Engineer: The target is a GNAT-family acetyltransferase from Halapricum, possibly one domain of a longer protein. The binder is a nanobody, numbered straight along the chain shown.
Target sequence: MTDVSVRTAGPDDAGSILEVKRAAISELAASAYTDEQVHAWAPADSALEEYRAATTTDTFQVLVAHGDEPVVGYGVLHTDDCRIEGLFVHPSRARAGIGARLLGHLEANAALLGCRRLSVISSRNATAFYESQGYDRLEDRAREIDGVELEFVLLEKPFRH
Starting binder: QVQLVESGGGLVQAGGSLRLSCAASGRGSFLTDMGWFRQAQGKEREFVATISKFGGRTYYTNSVKGRFTISRDDATNTVYLQMNSLKPEDTAIYYCAATSSLFGGPLSYEGDFNYWGQGTQVTVSS

Structure prediction before any mutation:
Amino acid sequence: MTDVSVRTAGPDDAGSILEVKRAAISELAASAYTDEQVHAWAPADSALEEYRAATTTDTFQVLVAHGDEPVVGYGVLHTDDCRIEGLFVHPSRARAGIGARLLGHLEANAALLGCRRLSVISSRNATAFYESQGYDRLEDRAREIDGVELEFVLLEKPFRH
Amino acid sequence: QVQLVESGGGLVQAGGSLRLSCAASGRGSFLTDMGWFRQAQGKEREFVATISKFGGRTYYTNSVKGRFTISRDDATNTVYLQMNSLKPEDTAIYYCAATSSLFGGPLSYEGDFNYWGQGTQVTVSS
Repeated sequence: MTDVSVRTAGPDDAGSILEVKRAAISELAASAYTDEQVHAWAPADSALEEYRAATTTDTFQVLVAHGDEPVVGYGVLHTDDCRIEGLFVHPSRARAGIGARLLGHLEANAALLGCRRLSVISSRNATAFYESQGYDRLEDRAREIDGVELEFVLLEKPFRH
Repeated sequence: QVQLVESGGGLVQAGGSLRLSCAASGRGSFLTDMGWFRQAQGKEREFVATISKFGGRTYYTNSVKGRFTISRDDATNTVYLQMNSLKPEDTAIYYCAATSSLFGGPLSYEGDFNYWGQGTQVTVSS
């Protein structure tokens, strides 16, 4: 049993959030992407101010998972678009159910906001996770970061009334 | 809801310069990437340039590198495109685009931009 709690992120969590994202991309995504793609996608230090700002706007709901250690995972809901903007777990805690727990909180919040469905543009290495959580694959989706193309998958989960 | 308003288009002779502006307004706008796309008659809309709000990173399509400069005024959520050494093949409708994304940037695929202006015509005569 993990001692992990989920809470709303504040601006002081931005550094830990970036460490989780960087670690997850560098370790868990490397089997699905080239070194060039990982380098382009992994956040630079300049993203710190971006994530600080993200925790203070109504555009996003940012959640962190934490235990005895620093933040070990985070998730972001784009409130206007009913979209998961990010969902990452530190590699040291991968496969411990933290991703599903964060996703459950994001889904509950999306339902409370009136979302009829929740979408995500998932990395190739995470599509099986979303499918296991009831998301349906809709189409392949290319994204380009700093001129480097990455292959992603659009998935969606409808909410029932 | 975010509204984008472009200005600065017009007719210019080859070798000339033009500066486009795009102002973003609207409730609760948190815009991470702003940029420009263009559509020549009979062609698909294509990426021109983008700039990220945080860190000021830029990316350009190859055909405009060294001639076009994108810049951003963070205080007013306004993006600019300085177009120098214009060529007839730069003739197009130029669209301002913006998004709120934490995916990473600078972004350059049309599908990653949620907000679009009405477009402004740039015509470069030979």
How does this starting design sit?

Analyst: Mostly on its third loop, CDR3. Binder Leu102 lies among target Glu50, Tyr51, Ala54, Phe60, Val76 and Glu85, and Phe103 beside it covers Trp41, Arg143, Ile145 and Phe152. Further along, Ser108 and Tyr109 line up with the target strand around Glu144, and Asp112 forms a salt bridge with Arg143. From CDR1, Phe30 rests on Ala53, Ala54, Thr57 and Phe60; from CDR2, Phe54 and Tyr59 add contacts at the edges. All of this is computed, not measured: the structures are predicted, and each verdict on binding comes from how the predicted interface rates.

Engineer: The first round puts leucine in place of Phe30 and threonine in place of Ser100, whose backbone hydrogen-bonds to target His78. In which direction does the pair push predicted binding?

Analyst: Downward, by a wide margin, so the parent sequence stays. Leu30 only grazes Thr57 and Thr59, while Thr100 still hydrogen-bonds to His78. The likelier cause is the lost aromatic surface at 30, though the round doesn't separate the two.

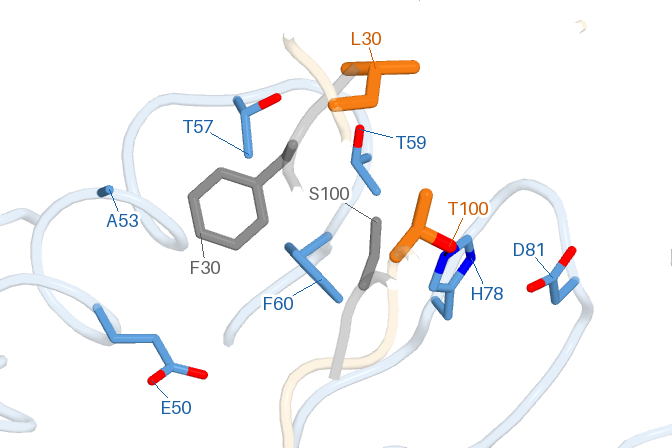
Leucine in place of Phe30 and threonine in place of Ser100, with target Glu50, Ala53, Thr57, Thr59, Phe60, His78 and Asp81. The close-ups each come from a single predicted structure, whose polar contacts are dashed; the description keeps to bonds found in a majority of the models.

Engineer: Next, arginine in place of Gly28, which brushes Thr59, and leucine in place of Pro106, which packs against Asp146 and shares a backbone-to-backbone hydrogen bond with it. Is predicted binding improved over the parent sequence?

Analyst: No, it declines, and the parent is kept. Arg28 gains a salt bridge with target Asp58. Leu106 keeps its backbone bonding to Asp146 but loses the packing, and binder Tyr59 also comes away from Asp146. The new charge pair apparently doesn't make up for that.

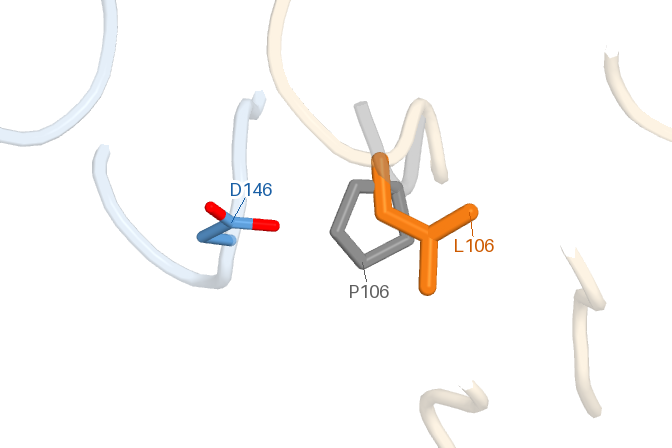
Leucine in place of Pro106, with target Asp146.

Engineer: Now tyrosine in place of Phe54, which packs on Glu49, Glu50 and Ala53, together with arginine in place of Leu102, at the centre of the interface. Would these substitutions likely compromise the hold?

Analyst: Yes, severely, by the prediction; the parent stands. The model finds no placement it can trust, so there are no new contacts to read. A plausible reason is that a long, charged arginine suits Leu102's largely greasy surroundings poorly, but the tyrosine can't be cleared.

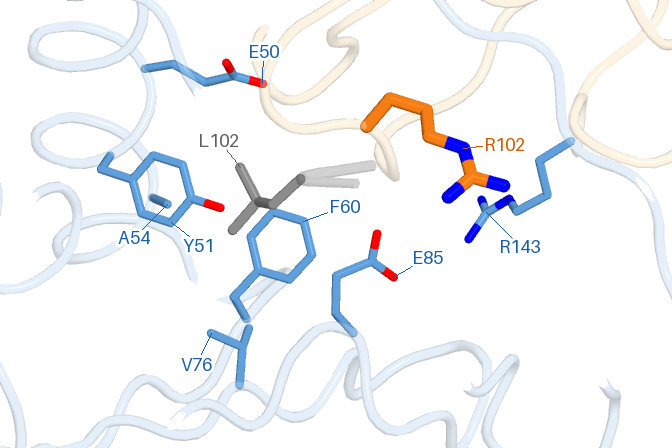
Arginine in place of Leu102, laid onto the earlier design's pose, with target Glu50, Tyr51, Ala54, Phe60, Val76, Glu85 and Arg143.

Engineer: Aspartate in place of Ser100, the His78 partner, and tyrosine in place of Asp112, the salt-bridge partner of Arg143. Which way does predicted binding go?

Analyst: Downward, and the parent is unchanged. Asp100 hydrogen-bonds to His78 and packs on it and Thr59. Tyr112 packs on Arg143 and bonds to the backbone of Ala142, but it has no charge to offer the arginine, which may be the cost. Ser108 also loses its backbone bond with Glu144.

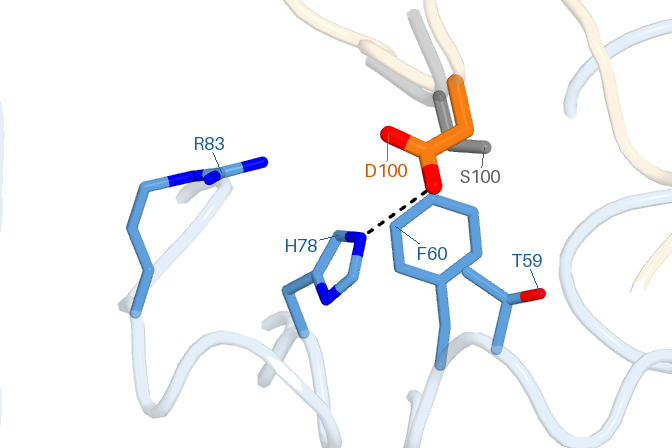
Aspartate in place of Ser100, with target Thr59, Phe60, His78 and Arg83.

Engineer: Valine in place of Phe30, with its packing on Ala53, Ala54, Thr57 and Phe60, and glutamine in place of Gly105, which brushes Ile145 and Asp146. Is the variant predicted to bind better than the parent?

Analyst: No, worse, so it isn't carried forward. The whole pose shifts. Val30 merely brushes Asp80, while Gln105 hydrogen-bonds to Arg143 and packs on Ile145. Tyr59 leaves Asp146 and Gly147, and Ser101 loses Glu85. Valine is probably too small to hold Phe30's patch, though glutamine may share the blame.

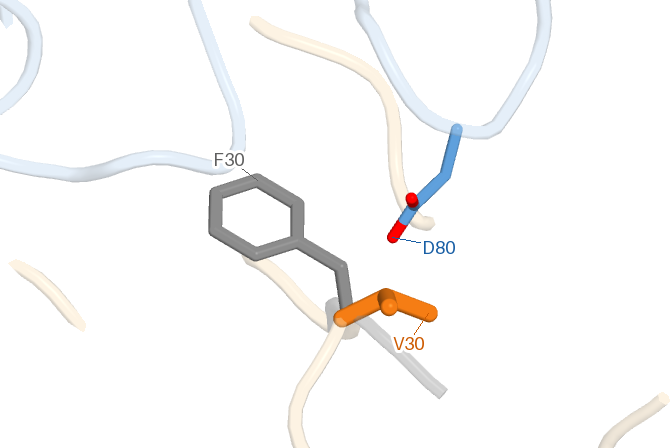
Valine in place of Phe30, with the old binder laid onto the new pose and target Asp80.

Engineer: Valine in place of Ser101, which hydrogen-bonds to Glu85, and threonine in place of Phe103, which packs on Trp41, Arg143, Ile145 and Phe152 and has backbone bonds to Lys21 and Trp41. Would the hold likely suffer?

Analyst: Unlikely; it is predicted to stay about the same, and the parent remains. Thr103 keeps only Ile145, and Val101 makes glancing contacts. Phe30, Leu107 and Asp112 each pick up packing elsewhere, which may offset the losses.

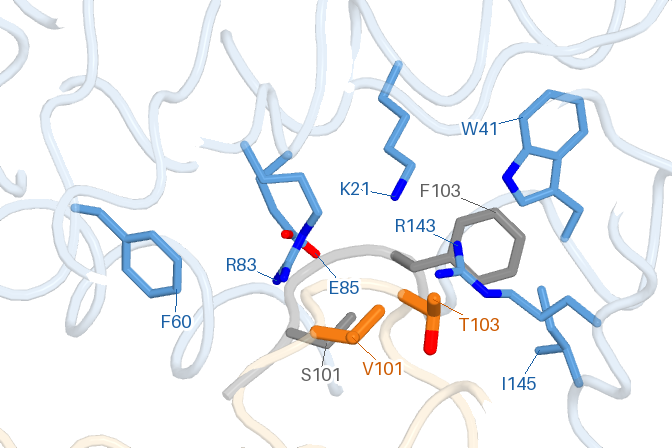
Threonine in place of Phe103 and valine in place of Ser101, with target Lys21, Trp41, Phe60, Arg83, Glu85, Arg143 and Ile145.

Engineer: Isoleucine in place of Phe103, and lysine in place of Tyr109, which packs on Ala142, Arg143, Glu144 and Glu149 and hydrogen-bonds to Glu149. In which direction?

Analyst: Upward, by the prediction, and this becomes the parent sequence. Ile103 keeps the backbone bonds to Lys21 and Trp41 and packs on Arg143 and Phe152. Lys109 turns the bond to Glu149 into a salt bridge, and opposite charges there probably help. The share due to each substitution is unknown.

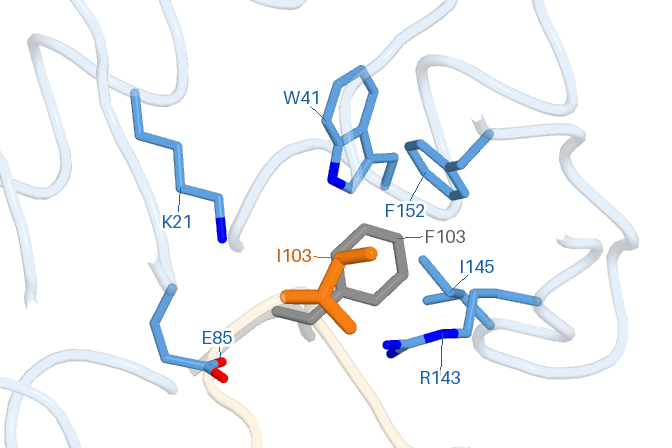
Isoleucine in place of Phe103, with target Lys21, Trp41, Glu85, Arg143, Ile145 and Phe152.

Engineer: From that parent, lysine in place of Ile103, and aspartate in place of Ser108, which hydrogen-bonds to Glu144 through both backbone and side chain. Is predicted binding improved?

Analyst: No, it falls sharply, and the parent holds. No dependable placement emerges for either residue. Lysine at 103 would bring positive charge towards target Lys21 and Arg143, a likely problem, but aspartate could be equally at fault.

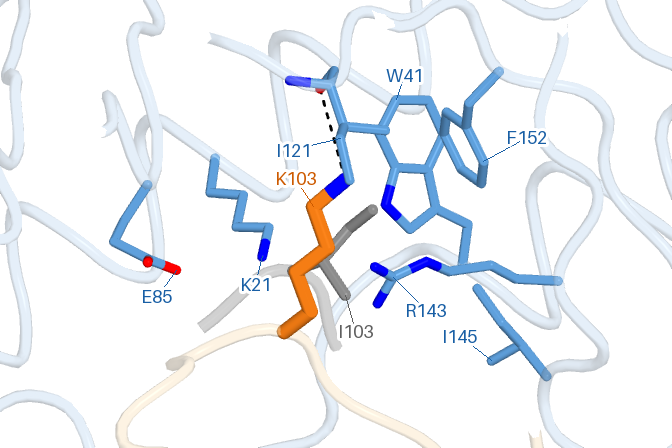
Lysine in place of Ile103, with target Lys21, Trp41, Glu85, Ile121, Arg143, Ile145 and Phe152.

Engineer: Leucine in place of Gly104, which brushes Lys21 and Ile145, and isoleucine in place of Leu107, which brushes Glu144 and Ile145. Would that likely compromise the hold?

Analyst: Yes, heavily, in the prediction; the parent is retained. Leu104 packs on Lys21 and Tyr51, yet Phe30 loses Ala54 and Thr32 loses Glu50. The bulkier residue at 104 may be disturbing the fit elsewhere.

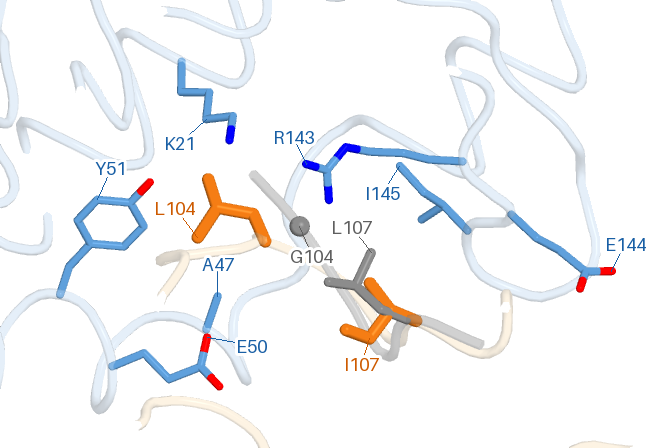
Leucine in place of Gly104 and isoleucine in place of Leu107, with target Lys21, Ala47, Glu50, Tyr51, Arg143, Glu144 and Ile145.

Engineer: Threonine in place of Ser100, bonded to His78, and isoleucine in place of Ser101, bonded to Glu85. Which way does this move predicted binding?

Analyst: Upward, and it becomes the new parent. Thr100 keeps the His78 bond, and Ile101 trades Glu85 for packing on Arg143. The backbones of Gly28 and Phe30 now bond to Thr59, although some backbone bonds at 102 and 103 disappear. Added nonpolar surface at 101 may help, but the pair isn't separated.

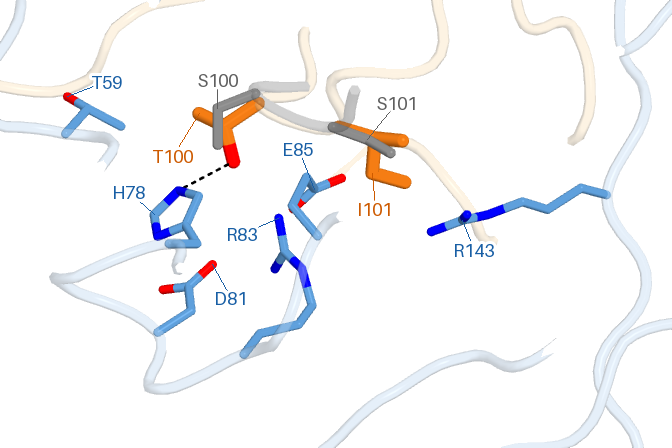
Threonine in place of Ser100 and isoleucine in place of Ser101, with target Thr59, His78, Asp81, Arg83, Glu85 and Arg143.

Engineer: Serine in place of Tyr59, which packs on Asp146 and Gly147, and tyrosine in place of Leu107, which brushes Glu144 and Ile145. Is this predicted to beat the parent?

Analyst: No, it is far weaker, and the parent stays. The model can't place either residue reliably. Serine is too small to replace Tyr59's broad surface, a likely contributor, with tyrosine at 107 also suspect.

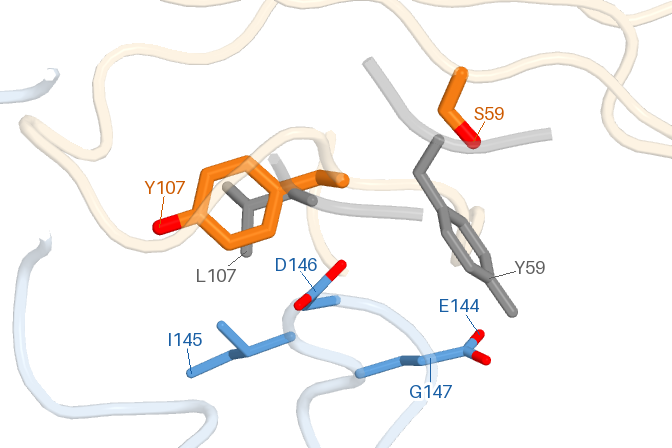
Serine in place of Tyr59 and tyrosine in place of Leu107, with target Glu144, Ile145, Asp146 and Gly147.

Engineer: Isoleucine in place of Phe30, now packed on Ala53, Ala54, Thr57, Thr59 and Phe60, and leucine in place of Ile101, packed on Arg143. Would the hold likely be compromised?

Analyst: Yes, by a large predicted margin; the parent is kept. Ile30 just touches Thr57 and Thr59, and Leu101 has only light contacts. Nearby, Lys53 loses Glu50 and Phe54 loses Ala53. Again the missing aromatic ring at 30 is the likelier cause, not a proven one.

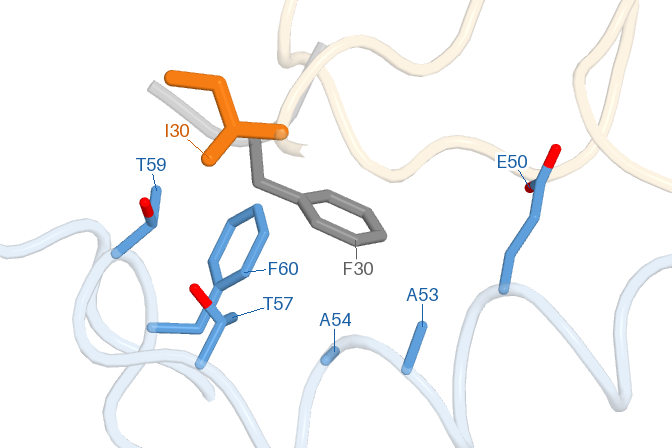
Isoleucine in place of Phe30, with target Glu50, Ala53, Ala54, Thr57, Thr59 and Phe60.

Engineer: Proline in place of Ser108, the Glu144 partner, and phenylalanine in place of Asp112, the Arg143 partner. In which direction?

Analyst: Steeply downward, as modelled, so the parent stands. Neither residue gets a trustworthy position. Phenylalanine can't form the salt bridge and proline lacks serine's hydroxyl, so lost polar pairing is a reasonable inference.

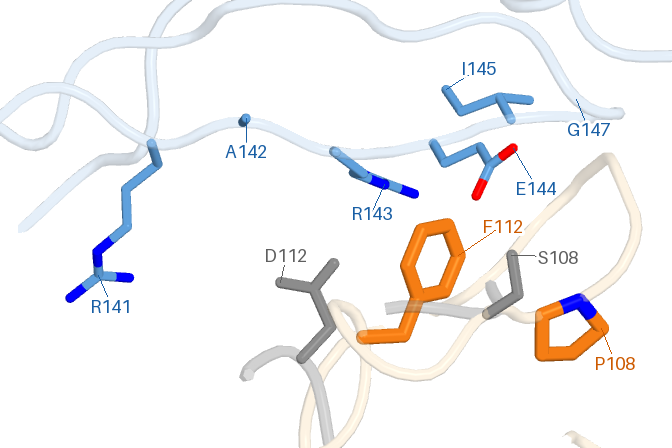
Phenylalanine in place of Asp112 and proline in place of Ser108, with target Arg141, Ala142, Arg143, Glu144, Ile145 and Gly147.

Engineer: Phenylalanine in place of Leu102, which packs on Glu50, Tyr51, Phe60 and Glu85 with a backbone bond to Glu85, and isoleucine in place of Leu107, which brushes Glu144 and Ile145. Is predicted binding better?

Analyst: No, it declines, and the parent remains. Phe102 keeps those contacts and adds Ala54, so the local picture doesn't explain the drop. Away from it, Gly28 loses its bond to Thr59 and Thr32 its packing on Glu50.

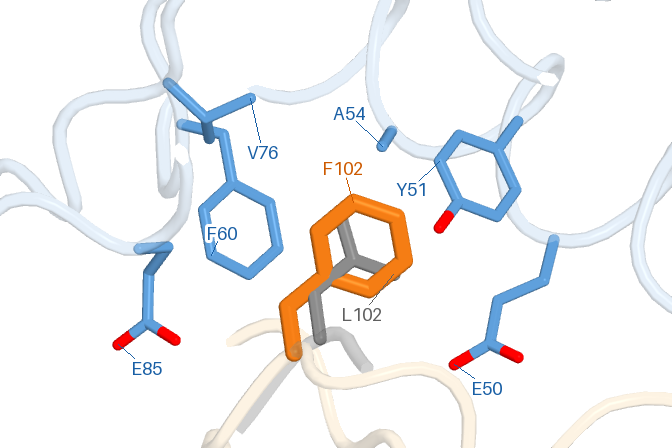
Phenylalanine in place of Leu102, with target Glu50, Tyr51, Ala54, Phe60, Val76 and Glu85.

Engineer: Proline in place of Ser29, which brushes Thr59 and Asp80, and serine in place of Arg57, which brushes Ser46. Would these likely weaken the hold?

Analyst: Unlikely; it is predicted to tighten, and this becomes the parent. Pro29 packs on Thr59, Phe30 reaches Glu50, and the backbone of Gly56 bonds to Ser46. Ser57 has no steady contact, so little seems lost with the arginine. Which substitution matters more is unresolved.

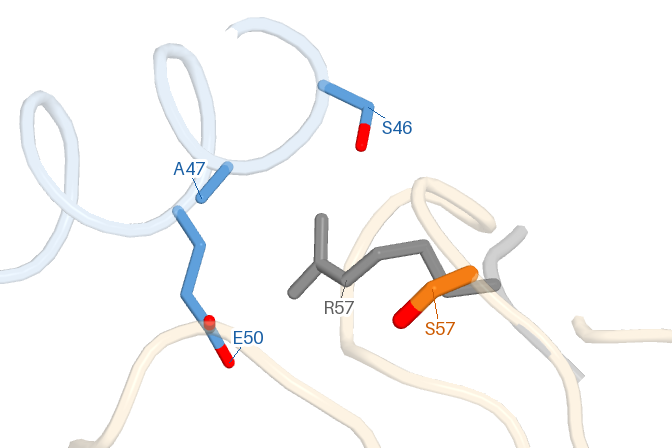
Serine in place of Arg57, with target Ser46, Ala47 and Glu50.

Engineer: Leucine in place of Gly104, now brushing Pro43, Ala47, Glu50 and Tyr51, and asparagine in place of Ser108, still bonded to Glu144. Which way?

Analyst: Far downward, by the prediction, and the parent is unchanged. No credible placement appears for either. Both side chains are larger than the ones they replace, so crowding is a fair guess.

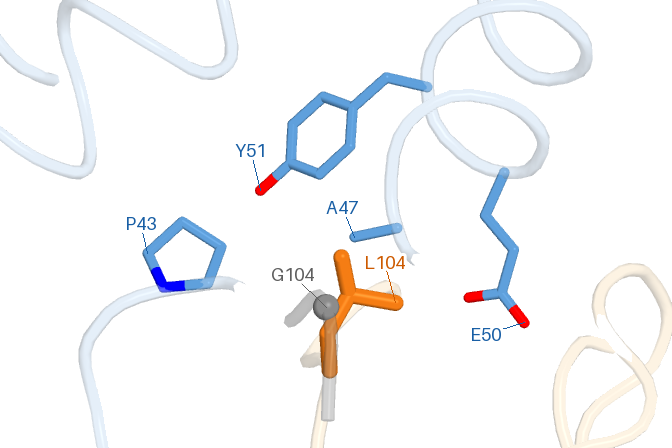
Leucine in place of Gly104, with target Pro43, Ala47, Glu50 and Tyr51.

Engineer: Leucine in place of Ser108, and glutamine in place of Asn114, which brushes Asp81. Does the variant improve on the parent in the prediction?

Analyst: No, it is much worse, and the parent stays. The placement is again unreliable. Leucine can't supply the side-chain hydrogen bond that serine gives Glu144, a probable factor, though glutamine's part is unknown.

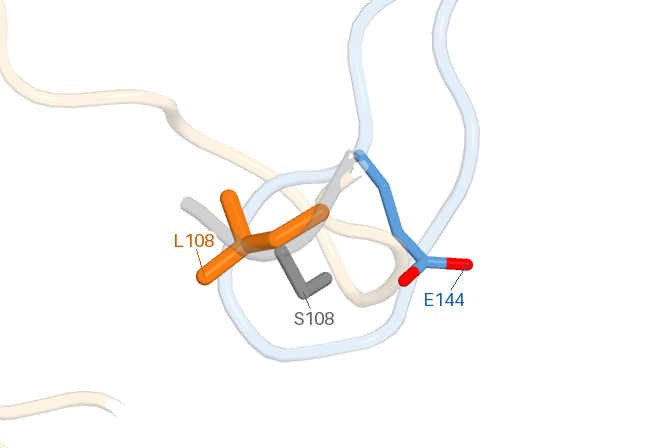
Leucine in place of Ser108, laid onto the earlier design's pose, with target Glu144.

Engineer: Asparagine in place of Thr32, which packs on Glu50, and leucine in place of Pro106, which packs on Asp146 and bonds to it backbone to backbone. Would this likely compromise the hold?

Analyst: Yes, plainly, by the prediction; the parent isn't replaced. Asn32 barely meets Glu50. Leu106 keeps backbone bonding but not packing, and Tyr59 leaves Asp146 too. Reduced contact at both ends probably contributes.

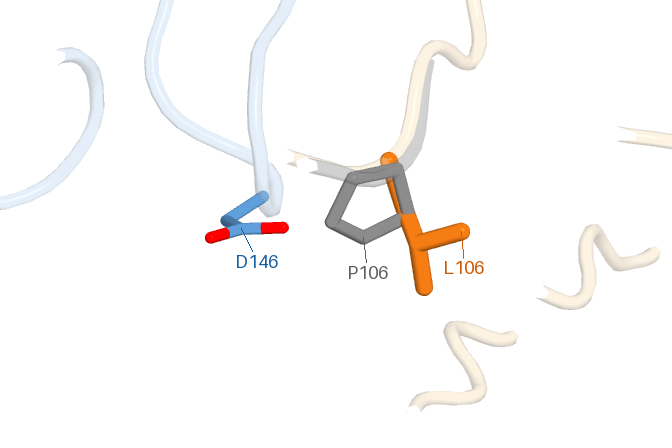
Leucine in place of Pro106, with target Asp146.

Engineer: Which sequence is the overall best?

Analyst: The parent set by the round with Pro29 and Ser57, which also carries Thr100, Ile101, Ile103 and Lys109. It is predicted to bind far better than the start.
Final binder: QVQLVESGGGLVQAGGSLRLSCAASGRGPFLTDMGWFRQAQGKEREFVATISKFGGSTYYTNSVKGRFTISRDDATNTVYLQMNSLKPEDTAIYYCAATTILIGGPLSKEGDFNYWGQGTQVTVSS

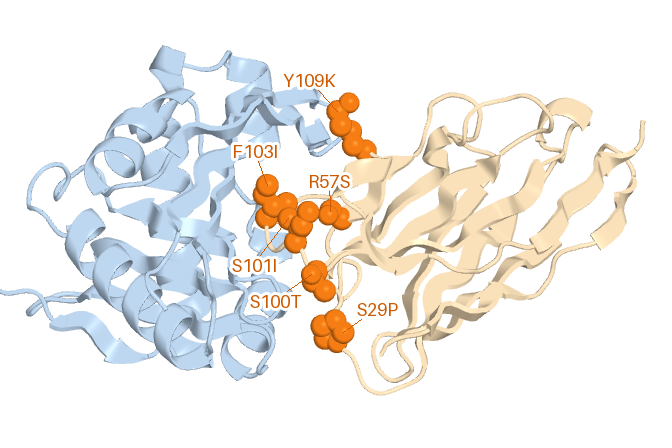
The whole final complex, with the target pale blue, the binder pale orange, and the side chains that differ from the start as orange spheres.

Engineer: So what does this target want from a binder?

Analyst: The predictions favor an aromatic at 30, over Ala53, Ala54, Thr57 and Phe60: leucine, valine and isoleucine all fare worse there, each alongside another substitution. They favor leucine at 102; arginine and phenylalanine both come with losses, also in pairs. Position 103 accepts isoleucine and perhaps threonine, but lysine looks risky near Lys21 and Arg143.

At the Glu144 strand, keep Ser108: aspartate, proline, asparagine and leucine all accompany large predicted losses. Asp112 suits Arg143, and Lys109 suits Glu149. Thr100 keeps the His78 contact, and its poor showing beside Leu30 is reversed beside Ile101, so threonine itself is probably not the problem.

Keep Pro106 and Tyr59 against Asp146, and glycine at 104, where leucine does badly twice. Avoid shrinking the aromatic at 30, adding bulk at 104, or losing the charge at 112. Since every round changes two residues, these are leanings, not isolated effects, and whether any of these designs really binds is unknown.